Substitutions in a minibinder against YceI

The target was the polyisoprenoid-binding protein YceI from Chitinophagaceae.

Target sequence: MRKIVLLLAATLFLKGALPAQSLKPVEADSKVAFVIRNMGMDVEGSLKGLKGTININPADWSKSAFDVTVDLNTISTGIQKRDNHLKQADFFDAAQYPEIRIQSTRILPKQGNVYYAEATLTMHGISKSIKFDFIAKPADGGYLLTSNFSLNRLDYKIGRSSITMADKVTVMLSVLAKK

Starting binder sequence: DPDESPEERRERIERLLEQLTREMAEGLLYGAAPFAPEPDDDESPLEIFEKYSEEDQIKMLEFFLRKMIEILSQ

All structures and changes in binding described here were predicted by a computational model, and none was measured.

The first candidate combined E23Y in the binder's helix 1 with M60Q in helix 3, and scored far below the starting design. Binder E23 had hydrogen-bonded to target S162 and T164 and to the backbone of I163 and T164, while binder M60 had rested on target M39 and M41. The candidate could not be placed reliably, but trading a carboxylate for a ring and making a hydrophobic contact polar plausibly disturbed both patches. The starting design remained the incumbent, the best so far and the basis for further substitutions.

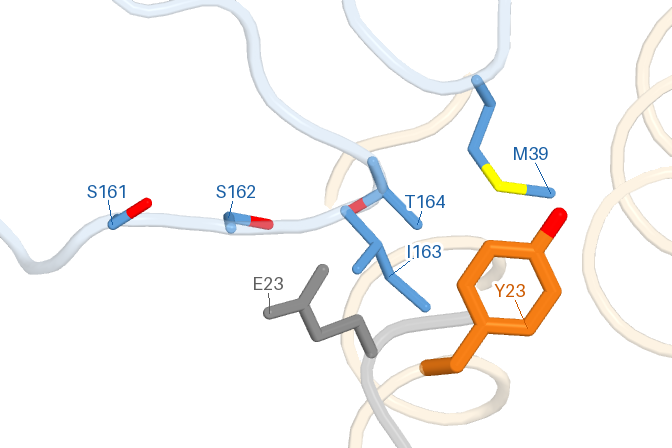
E23Y beside target S162, I163 and T164, with the old side chain gray, the new one orange and target residues blue. Each close-up shows one of several predicted models, with close polar atoms joined by dashes; the text follows the consensus of the predictions, so the two can differ.

L20Q in helix 1, with E38K and D41E in the following loop, ranked far worse than the incumbent. No dependable pose emerged. Binder L20 had lain against target I163, binder E38 had hydrogen-bonded to the backbone of target Q80 and K81, and binder D41 had formed a salt bridge with K81. A lysine at position 38 probably suited neither those backbone groups nor the nearby positive charge.

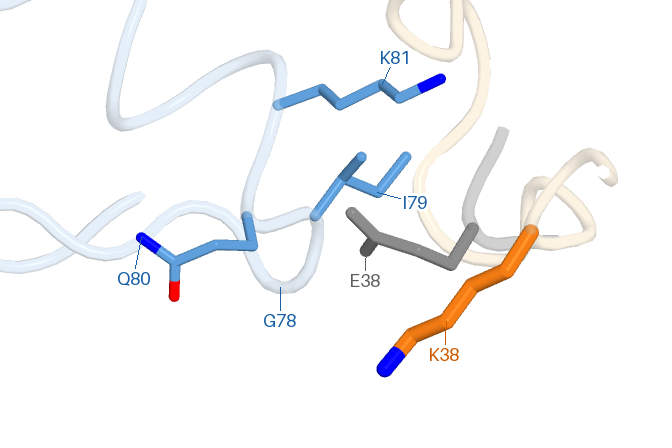
E38K near target I79, Q80 and K81.

Pairing E23D with the loop substitution A33F was predicted to weaken binding. The shorter D23 gained a salt bridge to target R160 but lost the side-chain hydrogen bonds to target T164, suggesting that reach mattered as well as charge. F33 touched target M41, as alanine had. Elsewhere, binder L28, D41 and D56 lost their respective contacts with target M39, K81 and M41.

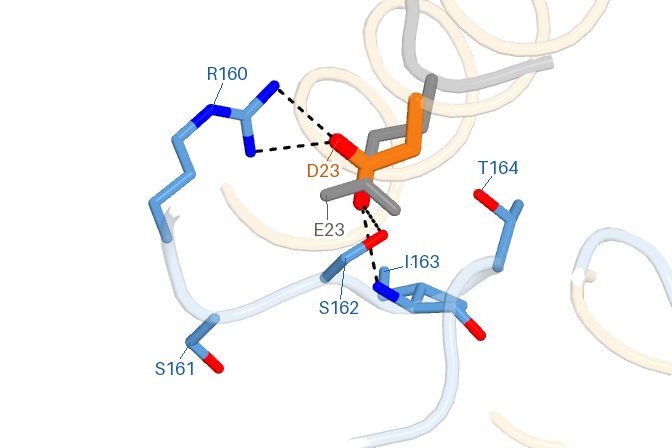
E23D with the target segment from R160 to T164.

A candidate bearing E23A and E38L was far inferior by the score. Its position on the target was uncertain, though neither new side chain could supply the hydrogen bonds that the glutamates had made to the target backbone.

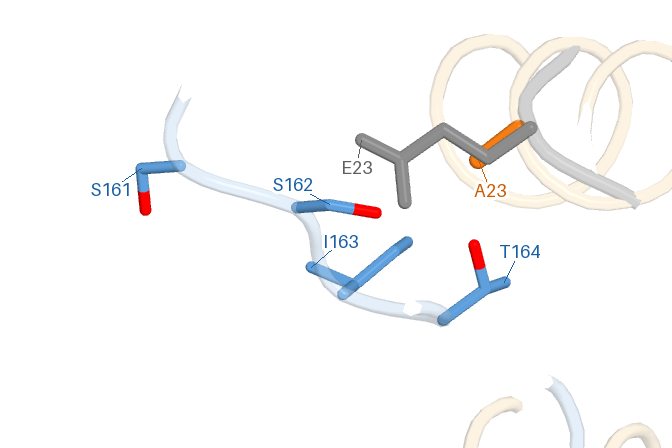
E23A next to target S162, I163 and T164.

Y30N in helix 1, D41E and I71Y in helix 3 together scored below the incumbent. Binder Y30 had leaned on target K81 and H85, which N30 only grazed, and E41 did not keep the salt bridge to K81. These losses apparently outweighed Y71 settling against target I163 and new hydrogen bonds from the binder backbone to target K81 and R82.

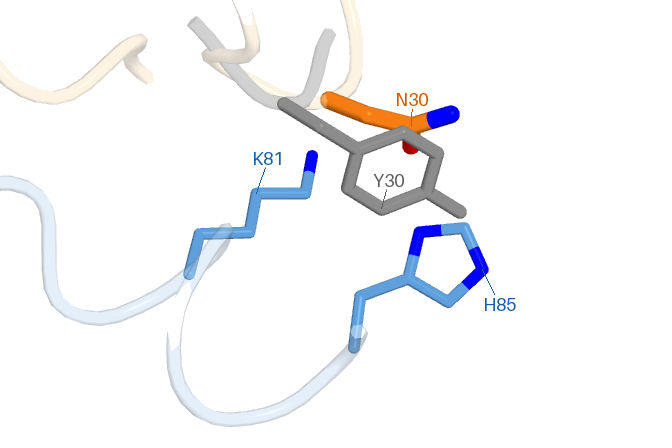
Y30N beside target K81 and H85.

The loop substitutions P34V and E38S were expected to hurt binding. Position 34 stayed at the fringe of the interface. S38 merely brushed target K81, probably being too short to reproduce the glutamate's packing and hydrogen bonds along target I79 to K81. Binder Y30 also came away from target H85.

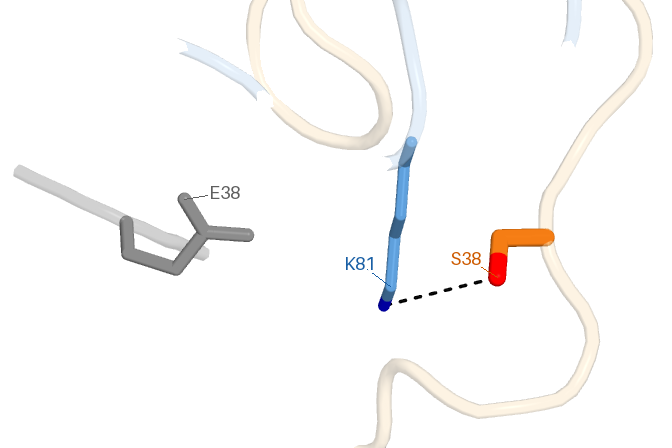
E38S near target K81, with the old binder laid onto the new pose.

Next came L20R and M24L in helix 1 with P39D in the loop, a combination that ranked far worse. The original residues had contacted target I163, target M39 and T164, and target K81, respectively. Placing a charged arginine against the isoleucine may have been costly, but there was no trustworthy pose to confirm it.

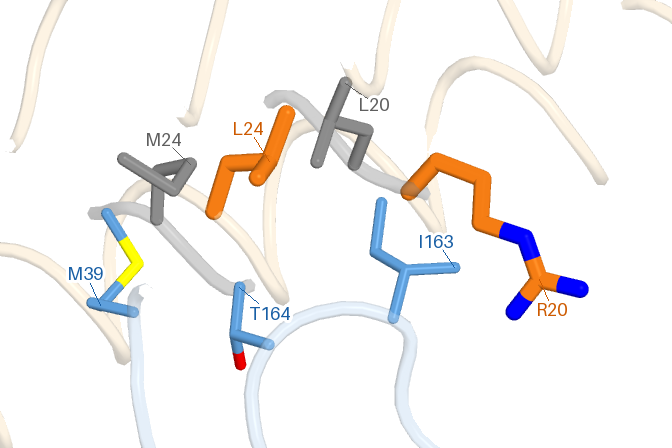
M24L and L20R with target M39, I163 and T164.

L16T in helix 1, E23D and F63L in helix 3 made a candidate that was inferior by the score. D23 again reached target R160 but made no hydrogen bond to target T164. L63 kept the phenylalanine's contacts with target M39 and T164 but not G40, and binder D41 lost its salt bridge. Position 16 remained marginal, so the shorter side chains at 23 and 63 were likelier causes.

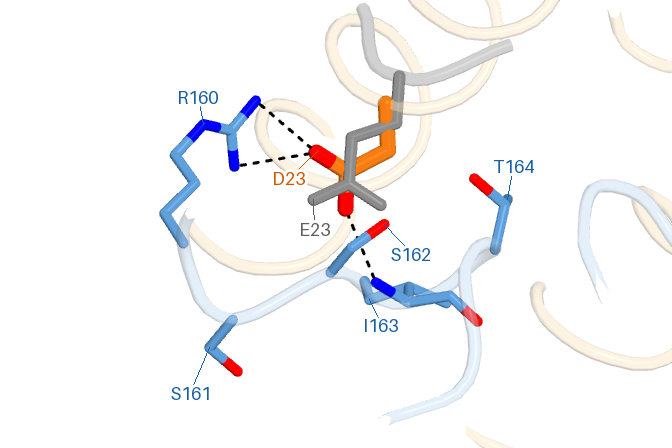
E23D among target R160, S162, I163 and T164.

E23T, Y30W and M60I were together predicted to weaken binding. The large W30 spread over target R82, H85, L86, F91 and M165 and hydrogen-bonded to H85, while I60 preserved the packing against target M39 and M41. T23, however, made none of the glutamate's hydrogen bonds, and binder Q19 left target I163. Broader contact in one patch seemingly could not repay the losses in another.

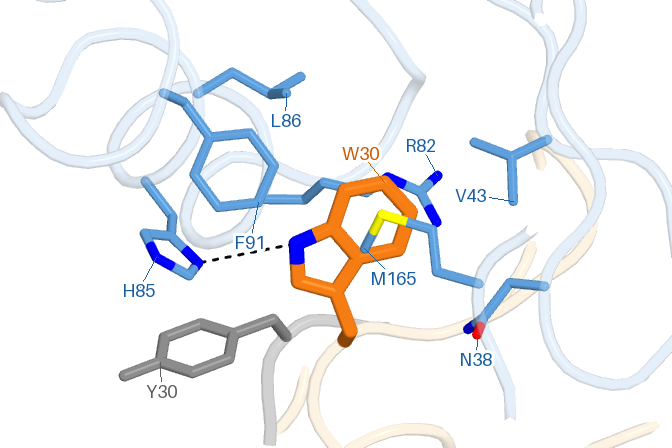
Y30W with target R82, H85, L86, F91 and M165.

M24F with M60L scored above the incumbent. F24 stayed on target M39 while giving up target T164, and L60 covered target M39 and M41 as its predecessor had. Binder E38 and D41 lost their bonds to target K81, so the contacts alone did not explain the gain. Less flexible hydrophobic side chains may have fitted the target methionines better. Both substitutions were carried forward in the new incumbent.

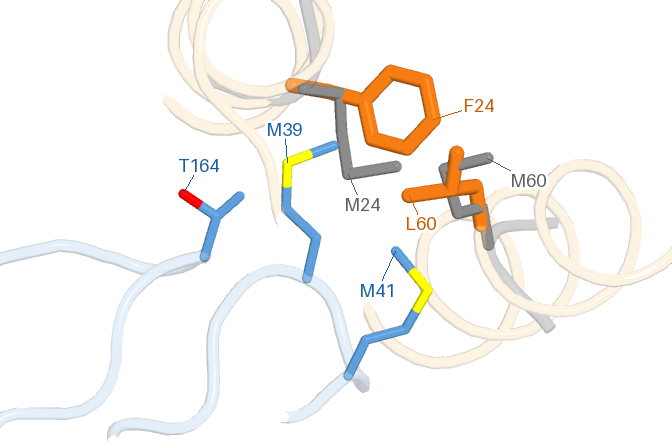
M60L and M24F beside target M39, M41 and T164.

Y30K, the loop substitution A36V and L60Y ranked far worse than this incumbent. K30 retained target H85 but not the like-charged K81, V36 had no lasting contact, and Y60 held target M39 without M41. Binder F24 and L28 also left target M39. Despite some new loop contacts, the hydrophobic cluster appeared to have loosened.

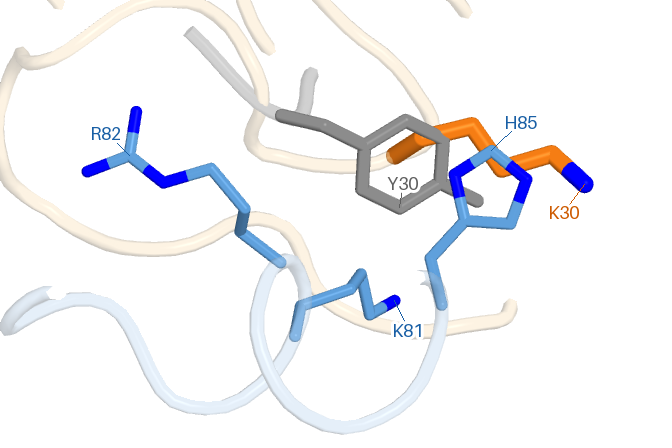
Y30K near target K81, R82 and H85.

Combining E23L with G31E, at the start of the loop, was expected to hurt binding greatly. The model found no convincing arrangement for the complex. Leucine could not provide the polar bonds of E23, and a side chain at position 31 may have strained the backbone where glycine had hydrogen-bonded to target R82.

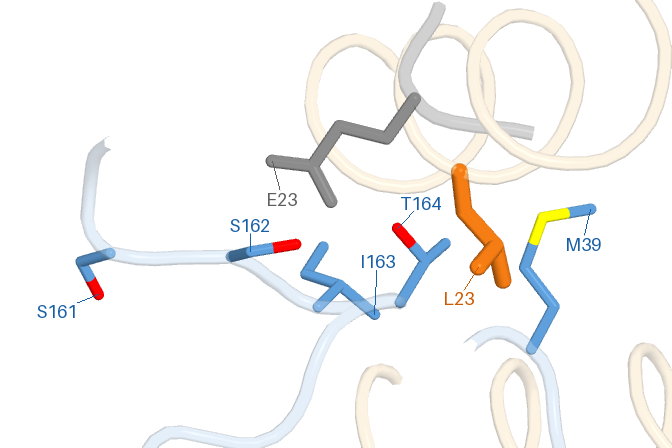
E23L near target S162, I163 and T164, with the variant laid onto the earlier design's pose.

The candidate with Q19V in helix 1, Y30L and F63H scored far below the incumbent. Its binding geometry was unresolved. It altered the partners of target I163, of target K81 and H85, and of target M39, G40 and T164 all at once. The more polar histidine may have been a poor match for that methionine, but no single cause could be separated.

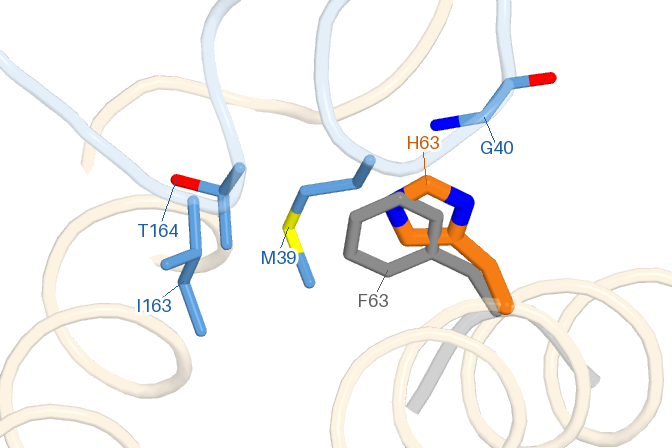
F63H with target M39, G40, I163 and T164.

E23K and L29K in helix 1, plus F35R in the loop, were predicted to weaken binding sharply. K23 still lay against target I163 and T164 but formed no hydrogen bonds, and binder K67 lost target I163. K29 and R35 stayed peripheral, and binder D41 regained its salt bridge. Replacing a hydrogen-bond acceptor with a positive donor at position 23 was the likeliest problem.

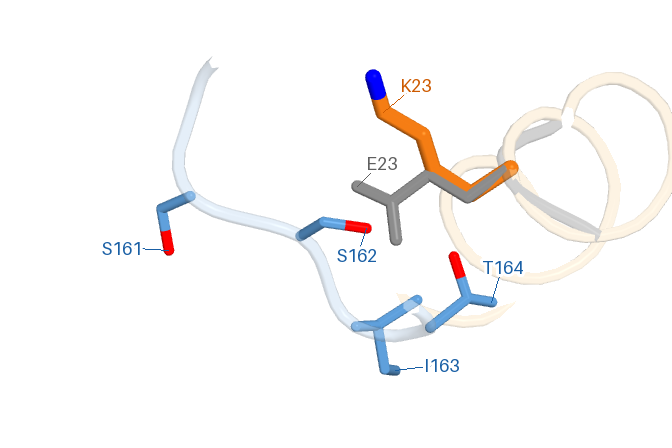
E23K beside target S162, I163 and T164.

L29F, together with A33S and P34M in the loop, ranked better than the incumbent. All three positions had been making little or no contact. Now F29 lay along target K81, S33 met target M41 and hydrogen-bonded through its backbone to target R82, and M34 reached target V43 and E44. The backbones of binder G31 and A32 bonded to target N38, and the D41 salt bridge returned, although binder P39 eased off target K81. The wider footprint probably accounted for the gain, and all three substitutions joined the incumbent.

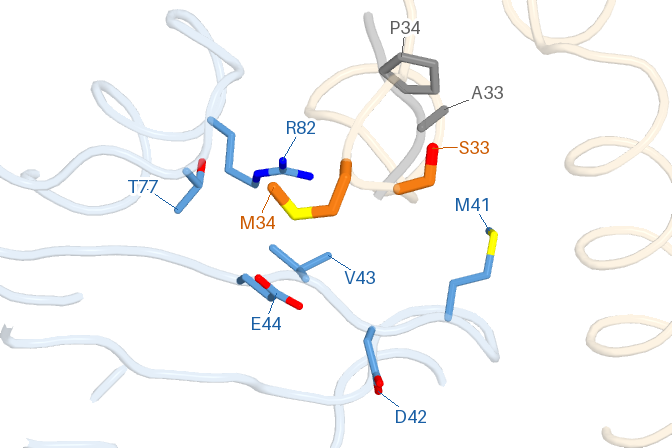
P34M and A33S with target M41, V43, E44 and R82, the old binder laid onto the new pose.

P39S, L46E in helix 2 and D56E in helix 3 scored about level with the incumbent. S39 hydrogen-bonded to target K81 through both backbone and side chain, but E56 largely withdrew from target M41 and binder E38 left target I79. Position 46 stayed outside the interface. Gains and losses may have cancelled, and the incumbent was retained.

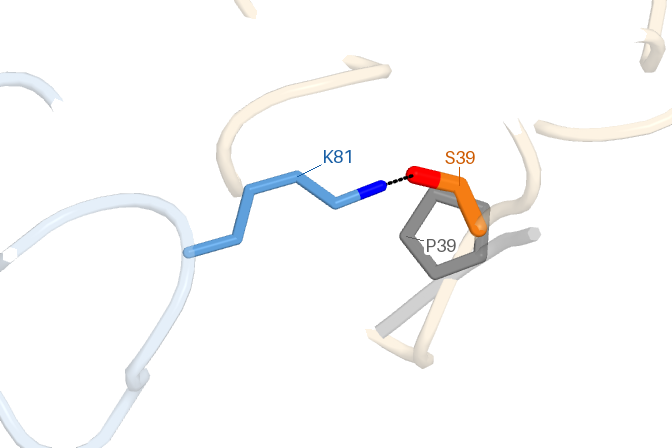
P39S beside target K81.

E23D paired with L28E in helix 1 was far inferior by the score. D23 once more found target R160 while losing hydrogen bonds to target S162 and T164. E28 still touched target M39, presumably at the cost of pressing a charge against a hydrophobic surface. Binder R22 came close to the like-charged target R160, and binder F29, A32 and S33 each lost a contact.

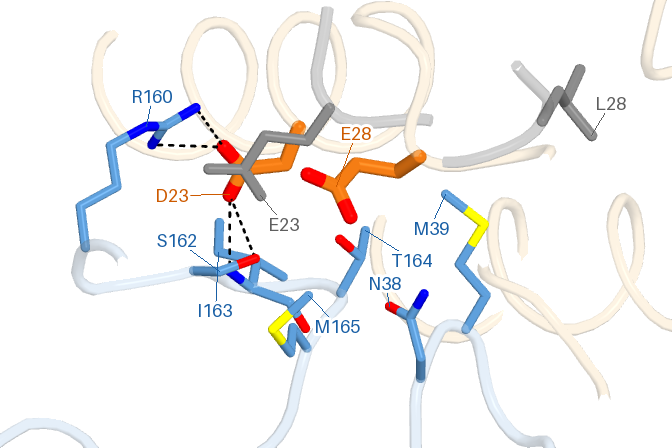
E23D and L28E with target M39, R160, S162, I163 and T164.

F35N, P39S and the helix 3 substitution R66E were predicted to strengthen binding. S39 made a backbone hydrogen bond to target K81, which proline had only skimmed, while binder G31 and E38 lost contacts with target N38 and I79. Positions 35 and 66 had no stable target contact before or after. Since P39S had also appeared in a neutral candidate, its bond did not fully explain the result. All three substitutions were kept.

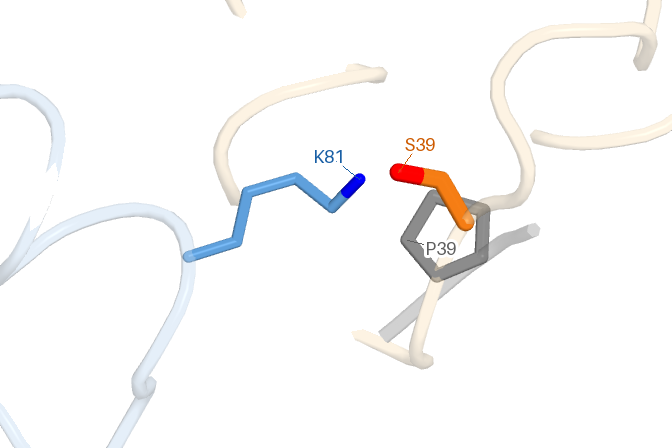
P39S next to target K81.

This candidate was the best overall and ranked far better than the starting design. It carried M24F, L29F, A33S, P34M, F35N, P39S, M60L and R66E, and its interface was predicted with confidence.

Final binder sequence: DPDESPEERRERIERLLEQLTREFAEGLFYGASMNAPESDDDESPLEIFEKYSEEDQIKLLEFFLEKMIEILSQ

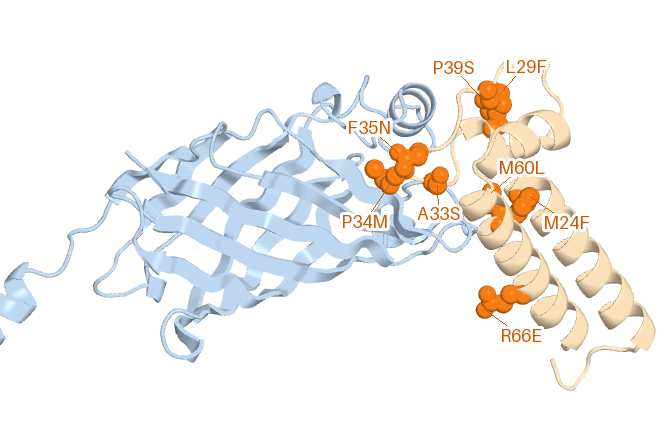
The final complex, with the target pale blue, the binder pale orange and side chains that differ from the start as orange spheres.

Against this target, the predictions favored a hydrophobic center with polar anchors alongside. Target M39 and M41 were best served by nonpolar binder residues: F24, L28, A32, L60 and F63. Target I163 was covered by binder Q19, L20 and K67. The target loop from S162 to T164 favored glutamate at binder position 23, apparently for its reach and its ability to accept hydrogen bonds. Every candidate that replaced it ranked lower, even with aspartate.

Around target K81, R82 and H85, the favored binder offered aromatic rings at 29 and 30, backbone hydrogen bonds from the small residues G31, S33 and S39, and a salt bridge from D41. Binder M34 extended the interface to target V43 and E44. Candidates that replaced binder E38 all scored lower, although its contacts had faded by the final design.

Because substitutions always came in groups, these preferences were inferences. On that footing, the predictions argued against shortening, neutralizing or reversing the charge of binder E23, removing the ring at 30, and placing polar or charged side chains at binder positions 20, 28, 60 or 63.